# Shaping a minibinder for a DUF6922 protein

The target, a DUF6922 domain-containing protein from Bacteroidota: MEKLTKNIPNLHPKFFWDFRFDSIDWDGGYKMVIARIVERGGQDQIDEIVRFYGREKVIKAVREEISFLPNYAIEDALKFFPELKKEEMHCYVNRKDKPYHWI

The starting binder, 72 residues long: GPPLENLTKEQLERIARAIIKRMKEEGLDEPAMRVESILEFYPAYPSFEPGAVALYLQEIYEEAKAEKAANQ

Predicted starting complex, target first:
Amino acid sequence: MEKLTKNIPNLHPKFFWDFRFDSIDWDGGYKMVIARIVERGGQDQIDEIVRFYGREKVIKAVREEISFLPNYAIEDALKFFPELKKEEMHCYVNRKDKPYHWI
Amino acid sequence: GPPLENLTKEQLERIARAIIKRMKEEGLDEPAMRVESILEFYPAYPSFEPGAVALYLQEIYEEAKAEKAANQ
């Protein structure tokens, strides 16, 4: 029997305006969700993705699985996750292969 | 054009390419690269709404134009 509450993160829908919120694949789409919350969320939303995904999975995603973050979000990620070094983050190191930034 | 609620992914791509072309013609190359990166992102996440994305890309373009004008 399905639980009365679904196992989904308690994240505000405003951060996912570009998606059909009720159709988001929270498990398979974790890289998108983590990137969005690092870019646009506050500490309470960061705490929720850490609770939902686990700290190790979140840090691995930010370090080596997320390809795109604007510069301000990279700086914020370093503050949220002191374990990270900018030089280890693929979204920073691989910039010359995908030269873009968020304005 | 079609209503945003009925926009197809193919129509989004055509709109996005038109936006990118205009941005490059207007000297907004860096913001155009951002739009290209955003457009490459969504195919991995089937729950995206093409109309919402099209509006988002248009807003990026309008902001880039305004910032360039403000810096003149």
């Amino acid at each position: 029997m399905e639980k009365l509450t679904k196992n989904i993160p308690n994240l505000h829908p405003k951060f996912f305006w570009d998606f059909r919120f009720d159709s988001i694949d929270w498990d398979g789409g974790y890289k998108m969700v983590i990137a969005r919350i690092v870019e646009r969320g506050g500490q309470d939303q960061i705490d929720e993705i850490v609770r939902f995904y686990g700290r190790e999975k979140v840090i691995k995603a930010v370090r080596e699985e997320i390809s795109f973050l604007p510069n301000y979000a990279i700086e914020d990620a370093l503050k949220f996750f002191p374990e990270l070094k900018k030089e280890e983050m693929h979204c920073y190191v691989n910039r010359k292969d995908k030269p873009y930034h968020w304005i | 054009g079609p209503p945003l609620e009925n926009l197809t992914k193919e129509q989004l791509e055509r709109i996005a390419r038109a936006i990118i072309k205009r941005m490059k013609e207007e000297g907004l190359d860096e913001p155009a690269m951002r739009v290209e990166s955003i457009l490459e992102f969504y195919p991995a996440y089937p729950s995206f709404e093409p109309g919402a994305v099209a509006l988002y890309l248009q807003e990026i373009y309008e902001e880039a134009k305004a910032e360039k004008a403000a810096n003149q």

The target's site includes a loop bearing Trp17, Asp18, Phe19 and Arg20, a helical face from Lys31 to Arg40, and a region around Phe68, Arg95 and Trp102. Every structure and outcome here is computed, not measured. Each round makes substitutions in the parent, the best binder so far, and they carry forward only where stated.

## The binder's second helix and adjoining loop

What does F48V do in the binder's loop?

Prediction: It gives a poorer predicted binder. Phe48 rests against target Phe19, whereas the valine variant cannot be placed reliably, leaving the cause uncertain.

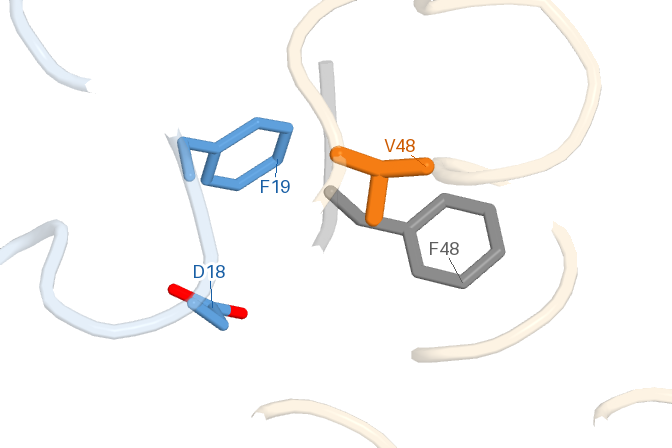
F48V near target Asp18 and Phe19, with the old side chain gray, the new one orange and target residues blue. Here and below, any dashes link polar atoms that lie close in one sampled model; only those that persist from model to model count as bonds in the text.

How do E30Y, S37L and Y45F fare together?

Prediction: The variant is inferior by the score. In the parent, Glu30 grazes target Ile103, Ser37 meets target Tyr100, and Tyr45 covers target Phe19, Gly29 and Met32. No dependable complex emerges, and no single substitution can be blamed.

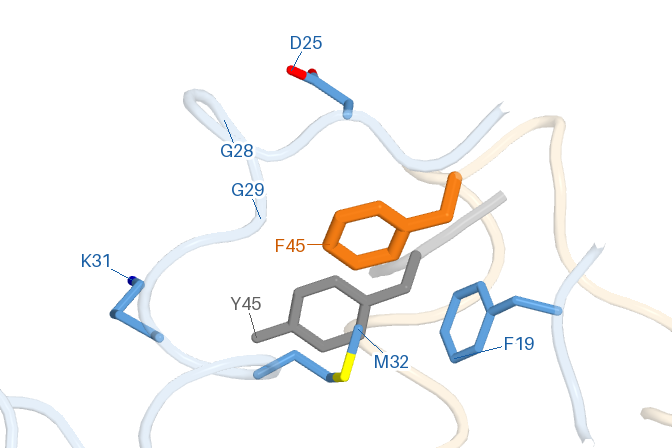
Y45F beside target Phe19, Gly29 and Met32.

What follows from Y42T in helix 2?

Prediction: A far poorer predicted binder results, with no trustworthy placement. Tyr42 hydrogen-bonds to target Asp18 and lies against target Phe19; threonine is probably too short to do both.

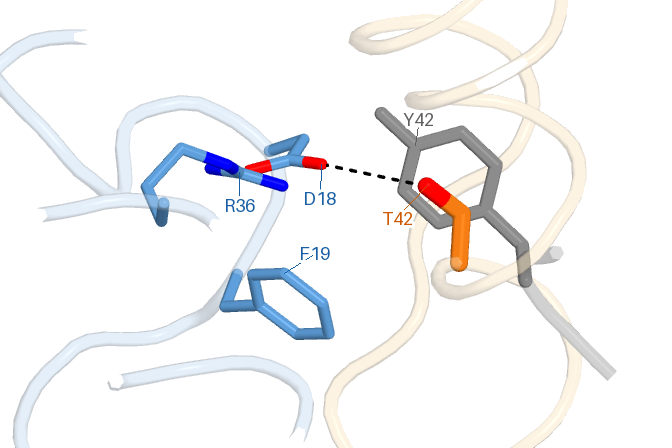
Y42T with target Asp18, Phe19 and Arg36.

What about F41D, Y45M and Y56L?

Prediction: This combination is far inferior by the score. The parent's Phe41 and Tyr45 both contact target Met32, while its Tyr56 meets target Trp17. Removing these rings and putting a charge beside methionine may weaken nonpolar packing, though the variant's own contacts are unresolved.

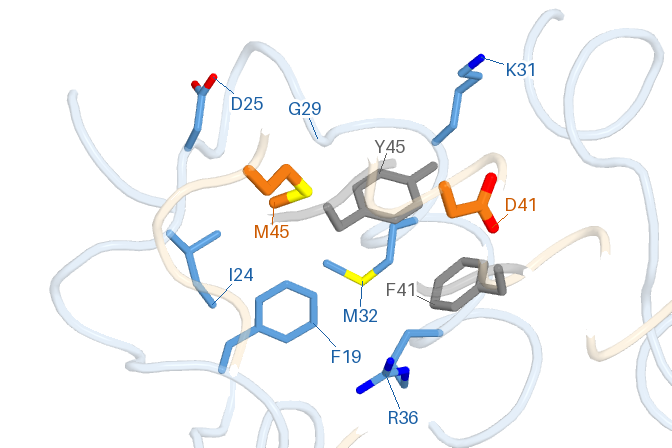
Y45M and F41D near target Phe19, Gly29 and Met32.

How does the binder respond to E30D, S37R and Y45H?

Prediction: It becomes a far poorer predicted binder. A long cation replaces Ser37 beside target Tyr100, a more polar ring replaces Tyr45 beside target Met32, and binder residue 30 shortens. Without a reliable complex, their effects remain unclear.

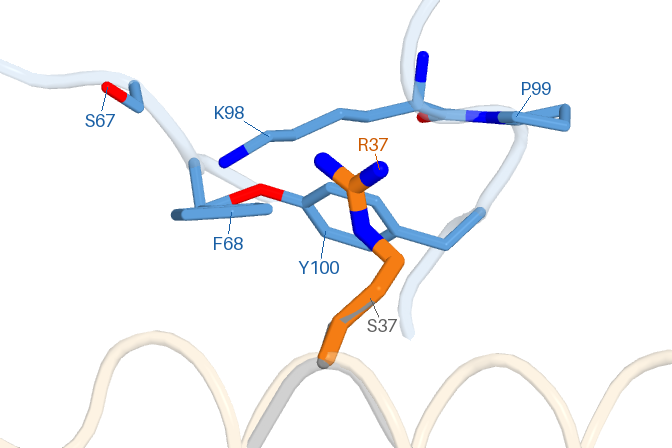
S37R overlaid on the parent's pose, near target Phe68, Lys98 and Tyr100.

What does Y45L do alone?

Prediction: It is far superior by the score and becomes the parent. Leucine contacts target Phe19, Gly29 and Met32 as tyrosine did, but the binder shifts. Its Glu30 forms a salt bridge with target Arg95, its Glu30 and Met33 reach target Phe68, and its Arg34 leaves target Trp102. A compact, branched hydrophobe may let the whole interface settle more favorably.

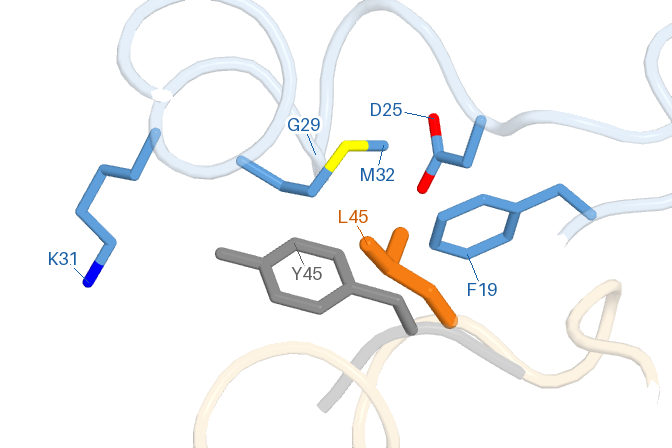
Y45L among target Phe19, Gly29 and Met32.

What is the effect of I38L in helix 2?

Prediction: The variant is a poorer predicted binder. Ile38 has no lasting target contact, and leucine only brushes target Arg36. Binder Tyr56 gains a hydrogen bond to target Arg40 while binder Arg34 loses target Pro70, an exchange that does not clearly explain the decline.

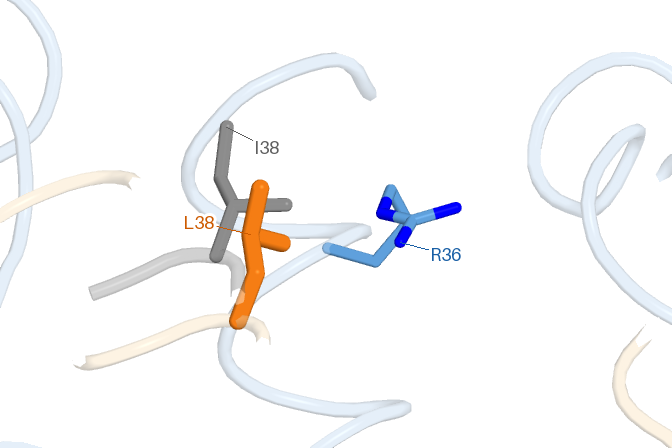
I38L next to target Arg36.

What if I38L comes with P43L and F48A?

Prediction: Together they make a better predicted binder, and all three carry forward. Leu38 again grazes target Arg36, Leu43 gives up proline's contact with target Trp102, and Ala48 keeps target Phe19 while also releasing Trp102. Hydrogen bonds appear between binder Pro46's backbone and target Arg20, and between binder Tyr56 and target Arg40. Binder Ser47 reaches target Ile24, although some packing at target Phe68 and Pro70 disappears. Since I38L alone is inferior, the gain presumably requires P43L, F48A or both, perhaps through a closer-fitting loop.

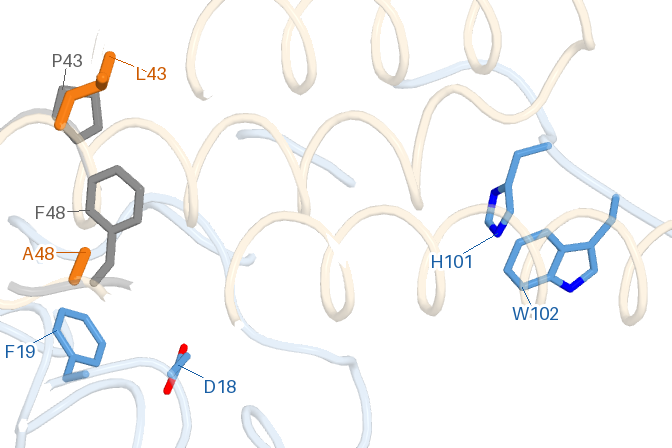
F48A and P43L with target Asp18, Phe19, His101 and Trp102.

## Around the target's Trp17 to Arg20 loop

How does Y56D in helix 3 compare?

Prediction: By the score, it is inferior. Aspartate still touches target Trp17 but lacks tyrosine's hydrogen bond to target Arg40. It also sits near target Asp18, where like charges probably repel.

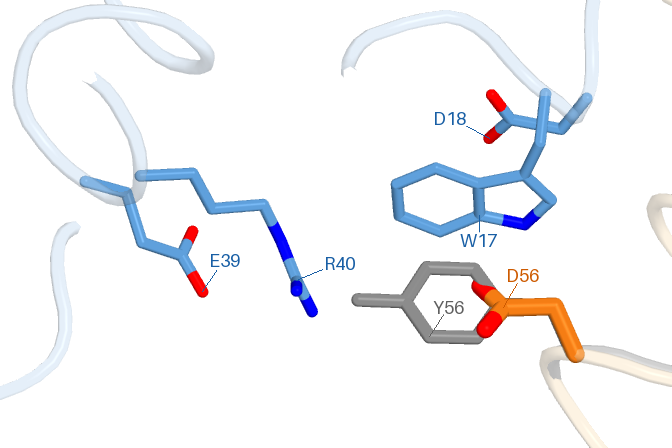
Y56D beside target Trp17, Asp18 and Arg40.

What happens with E30D, P46G and E49N?

Prediction: This round yields a far poorer predicted binder, whose placement is uncertain. The parent's Glu30 pairs with target Arg95, while the backbones of its Pro46 and Glu49 bond to target Arg20 and Asp18, respectively. A shorter acid might strain the salt bridge and glycine might loosen the loop, but neither is tested alone.

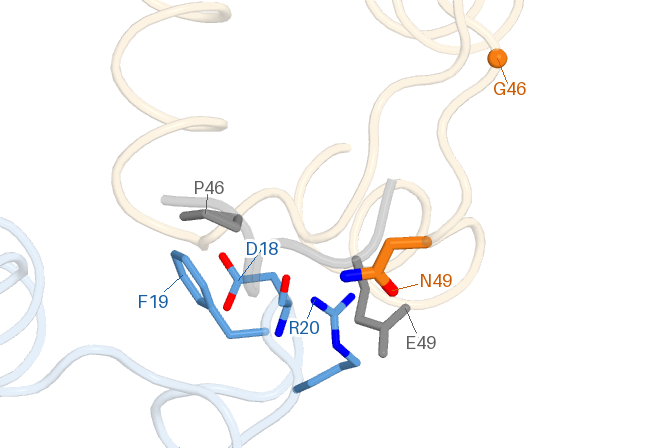
E49N and P46G overlaid on the parent's pose, with target Asp18, Phe19 and Arg20.

And L28Y, L38Q and E49N together?

Prediction: They are inferior by the score. Tyr28 reaches target Trp102, which leucine did not, and Gln38 turns a glancing contact with target Arg36 into a hydrogen bond. Asn49 keeps the backbone bond but loses glutamate's packing along target Asp18 to Arg20, and binder Ser47 leaves target Ile24. These loop losses may outweigh the gains.

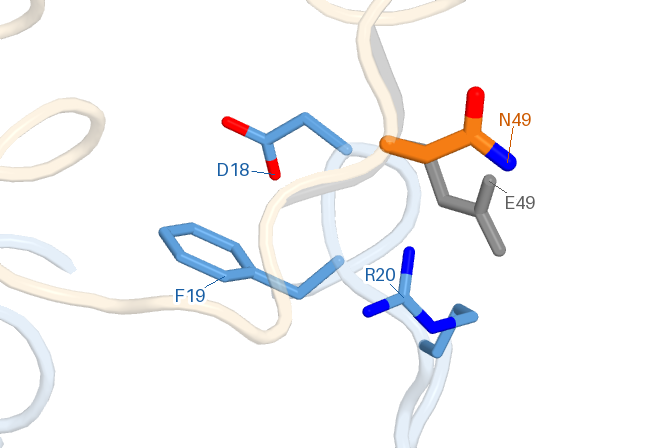
E49N alongside target Asp18, Phe19 and Arg20.

What does Y56V change?

Prediction: It makes a poorer predicted binder. Valine retains contact with target Trp17 but cannot hydrogen-bond to target Arg40. Taken with Y56D, this suggests that tyrosine's reach and hydroxyl are useful here.

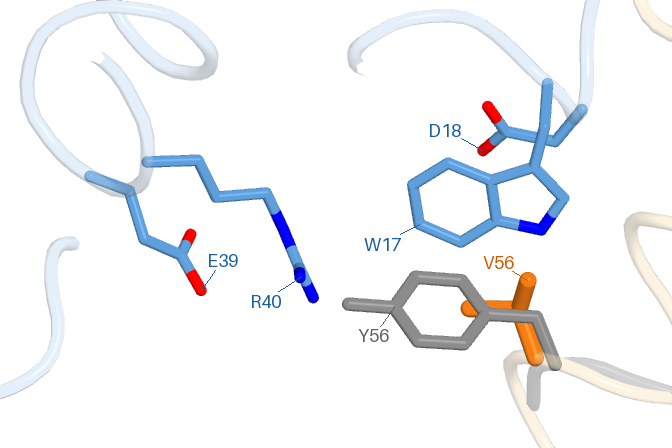
Y56V near target Trp17 and Arg40.

Where do L45W, E49I and Y56H leave the design?

Prediction: It is far inferior by the score. Trp45 adds target Ile24 to leucine's contacts, but Ile49 disengages from the target loop and His56 lacks the bond to target Arg40. Binder Pro46 and Ser47 also lose their bonds to target Arg20. Disrupted backbone pairing is a plausible cause, though no one substitution is isolated.

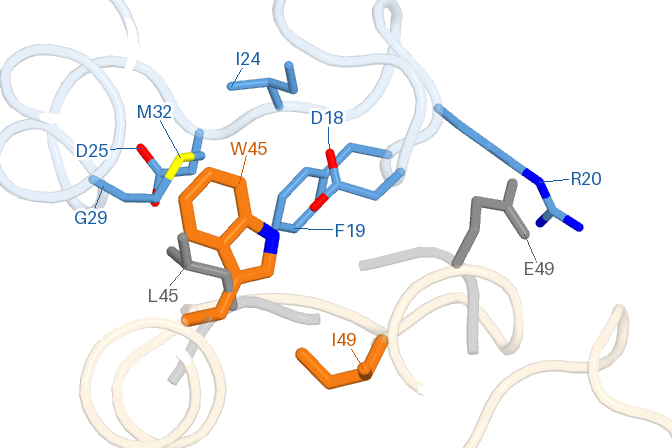
L45W and E49I with target Asp18, Phe19, Arg20, Ile24 and Met32.

## The binder's first two helices and loop

Does E10K in helix 1 matter?

Prediction: It is about level with the parent by the score and is not kept. Neither side chain steadily contacts the target, which probably explains why reversing the charge changes little.

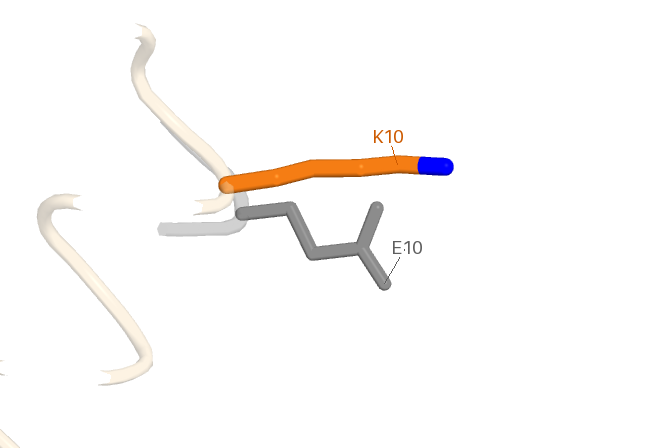
E10K, with no target residue close enough to draw.

How about R34I in helix 2?

Prediction: The result is a far poorer predicted binder, lacking a dependable pose. Although near the like charge of target Arg40, Arg34 forms a salt bridge with target Glu39 and leans on target Phe68. Isoleucine cannot supply that charge pairing, a likely reason for the drop.

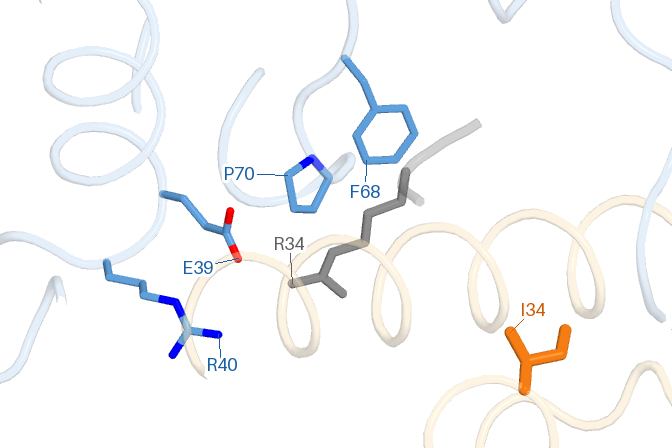
R34I overlaid on the parent's pose, near target Glu39, Arg40 and Phe68.

What comes of F41I, Y42S and S47W?

Prediction: The set is far inferior by the score. Phe41 spans target Lys31, Met32 and Ala35, whereas isoleucine only skims that methionine. Ser42 loses tyrosine's bond to target Asp18 and scarcely meets target Phe19. The binder shifts, and Trp47 keeps its backbone bond to target Arg20 while covering more surface than serine, apparently without compensating.

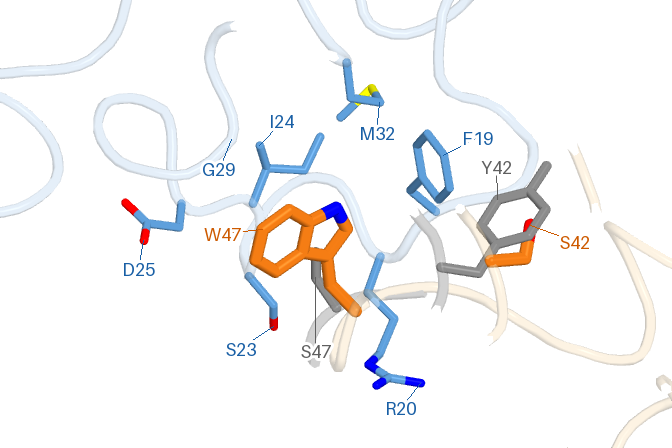
S47W and Y42S among target Phe19, Arg20, Ile24 and Met32.

## The whole interface

The best design, a far better predicted binder than the start, carries I38L, P43L, Y45L and F48A: GPPLENLTKEQLERIARAIIKRMKEEGLDEPAMRVESLLEFYLALPSAEPGAVALYLQEIYEEAKAEKAANQ

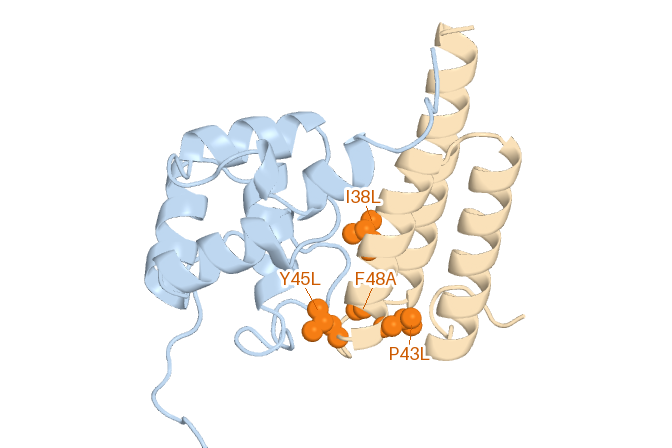
The final complex, with the target pale blue, the binder pale orange and side chains that differ from the start as orange spheres.

The predictions favor a binder loop whose backbone at Pro46, Ser47 and Glu49 hydrogen-bonds to target Arg20 and Asp18. Beside it, they favor a compact hydrophobe, leucine, at binder position 45 against target Phe19, Gly29 and Met32. Alanine suffices at binder position 48, at least alongside Leu38 and Leu43.

On the binder's helices, the preferred side chains are tyrosines at 42 and 56, which combine packing with hydrogen bonds, and arginine at 34 opposite target Glu39. Binder Phe41 supplies nonpolar packing and Glu30 a salt bridge, though neither is varied alone. The predictions argue against shrinking those two tyrosines, removing Arg34's charge, placing an acid at position 56 near target Asp18, or trading the loop's backbone bonds for extra side-chain contact.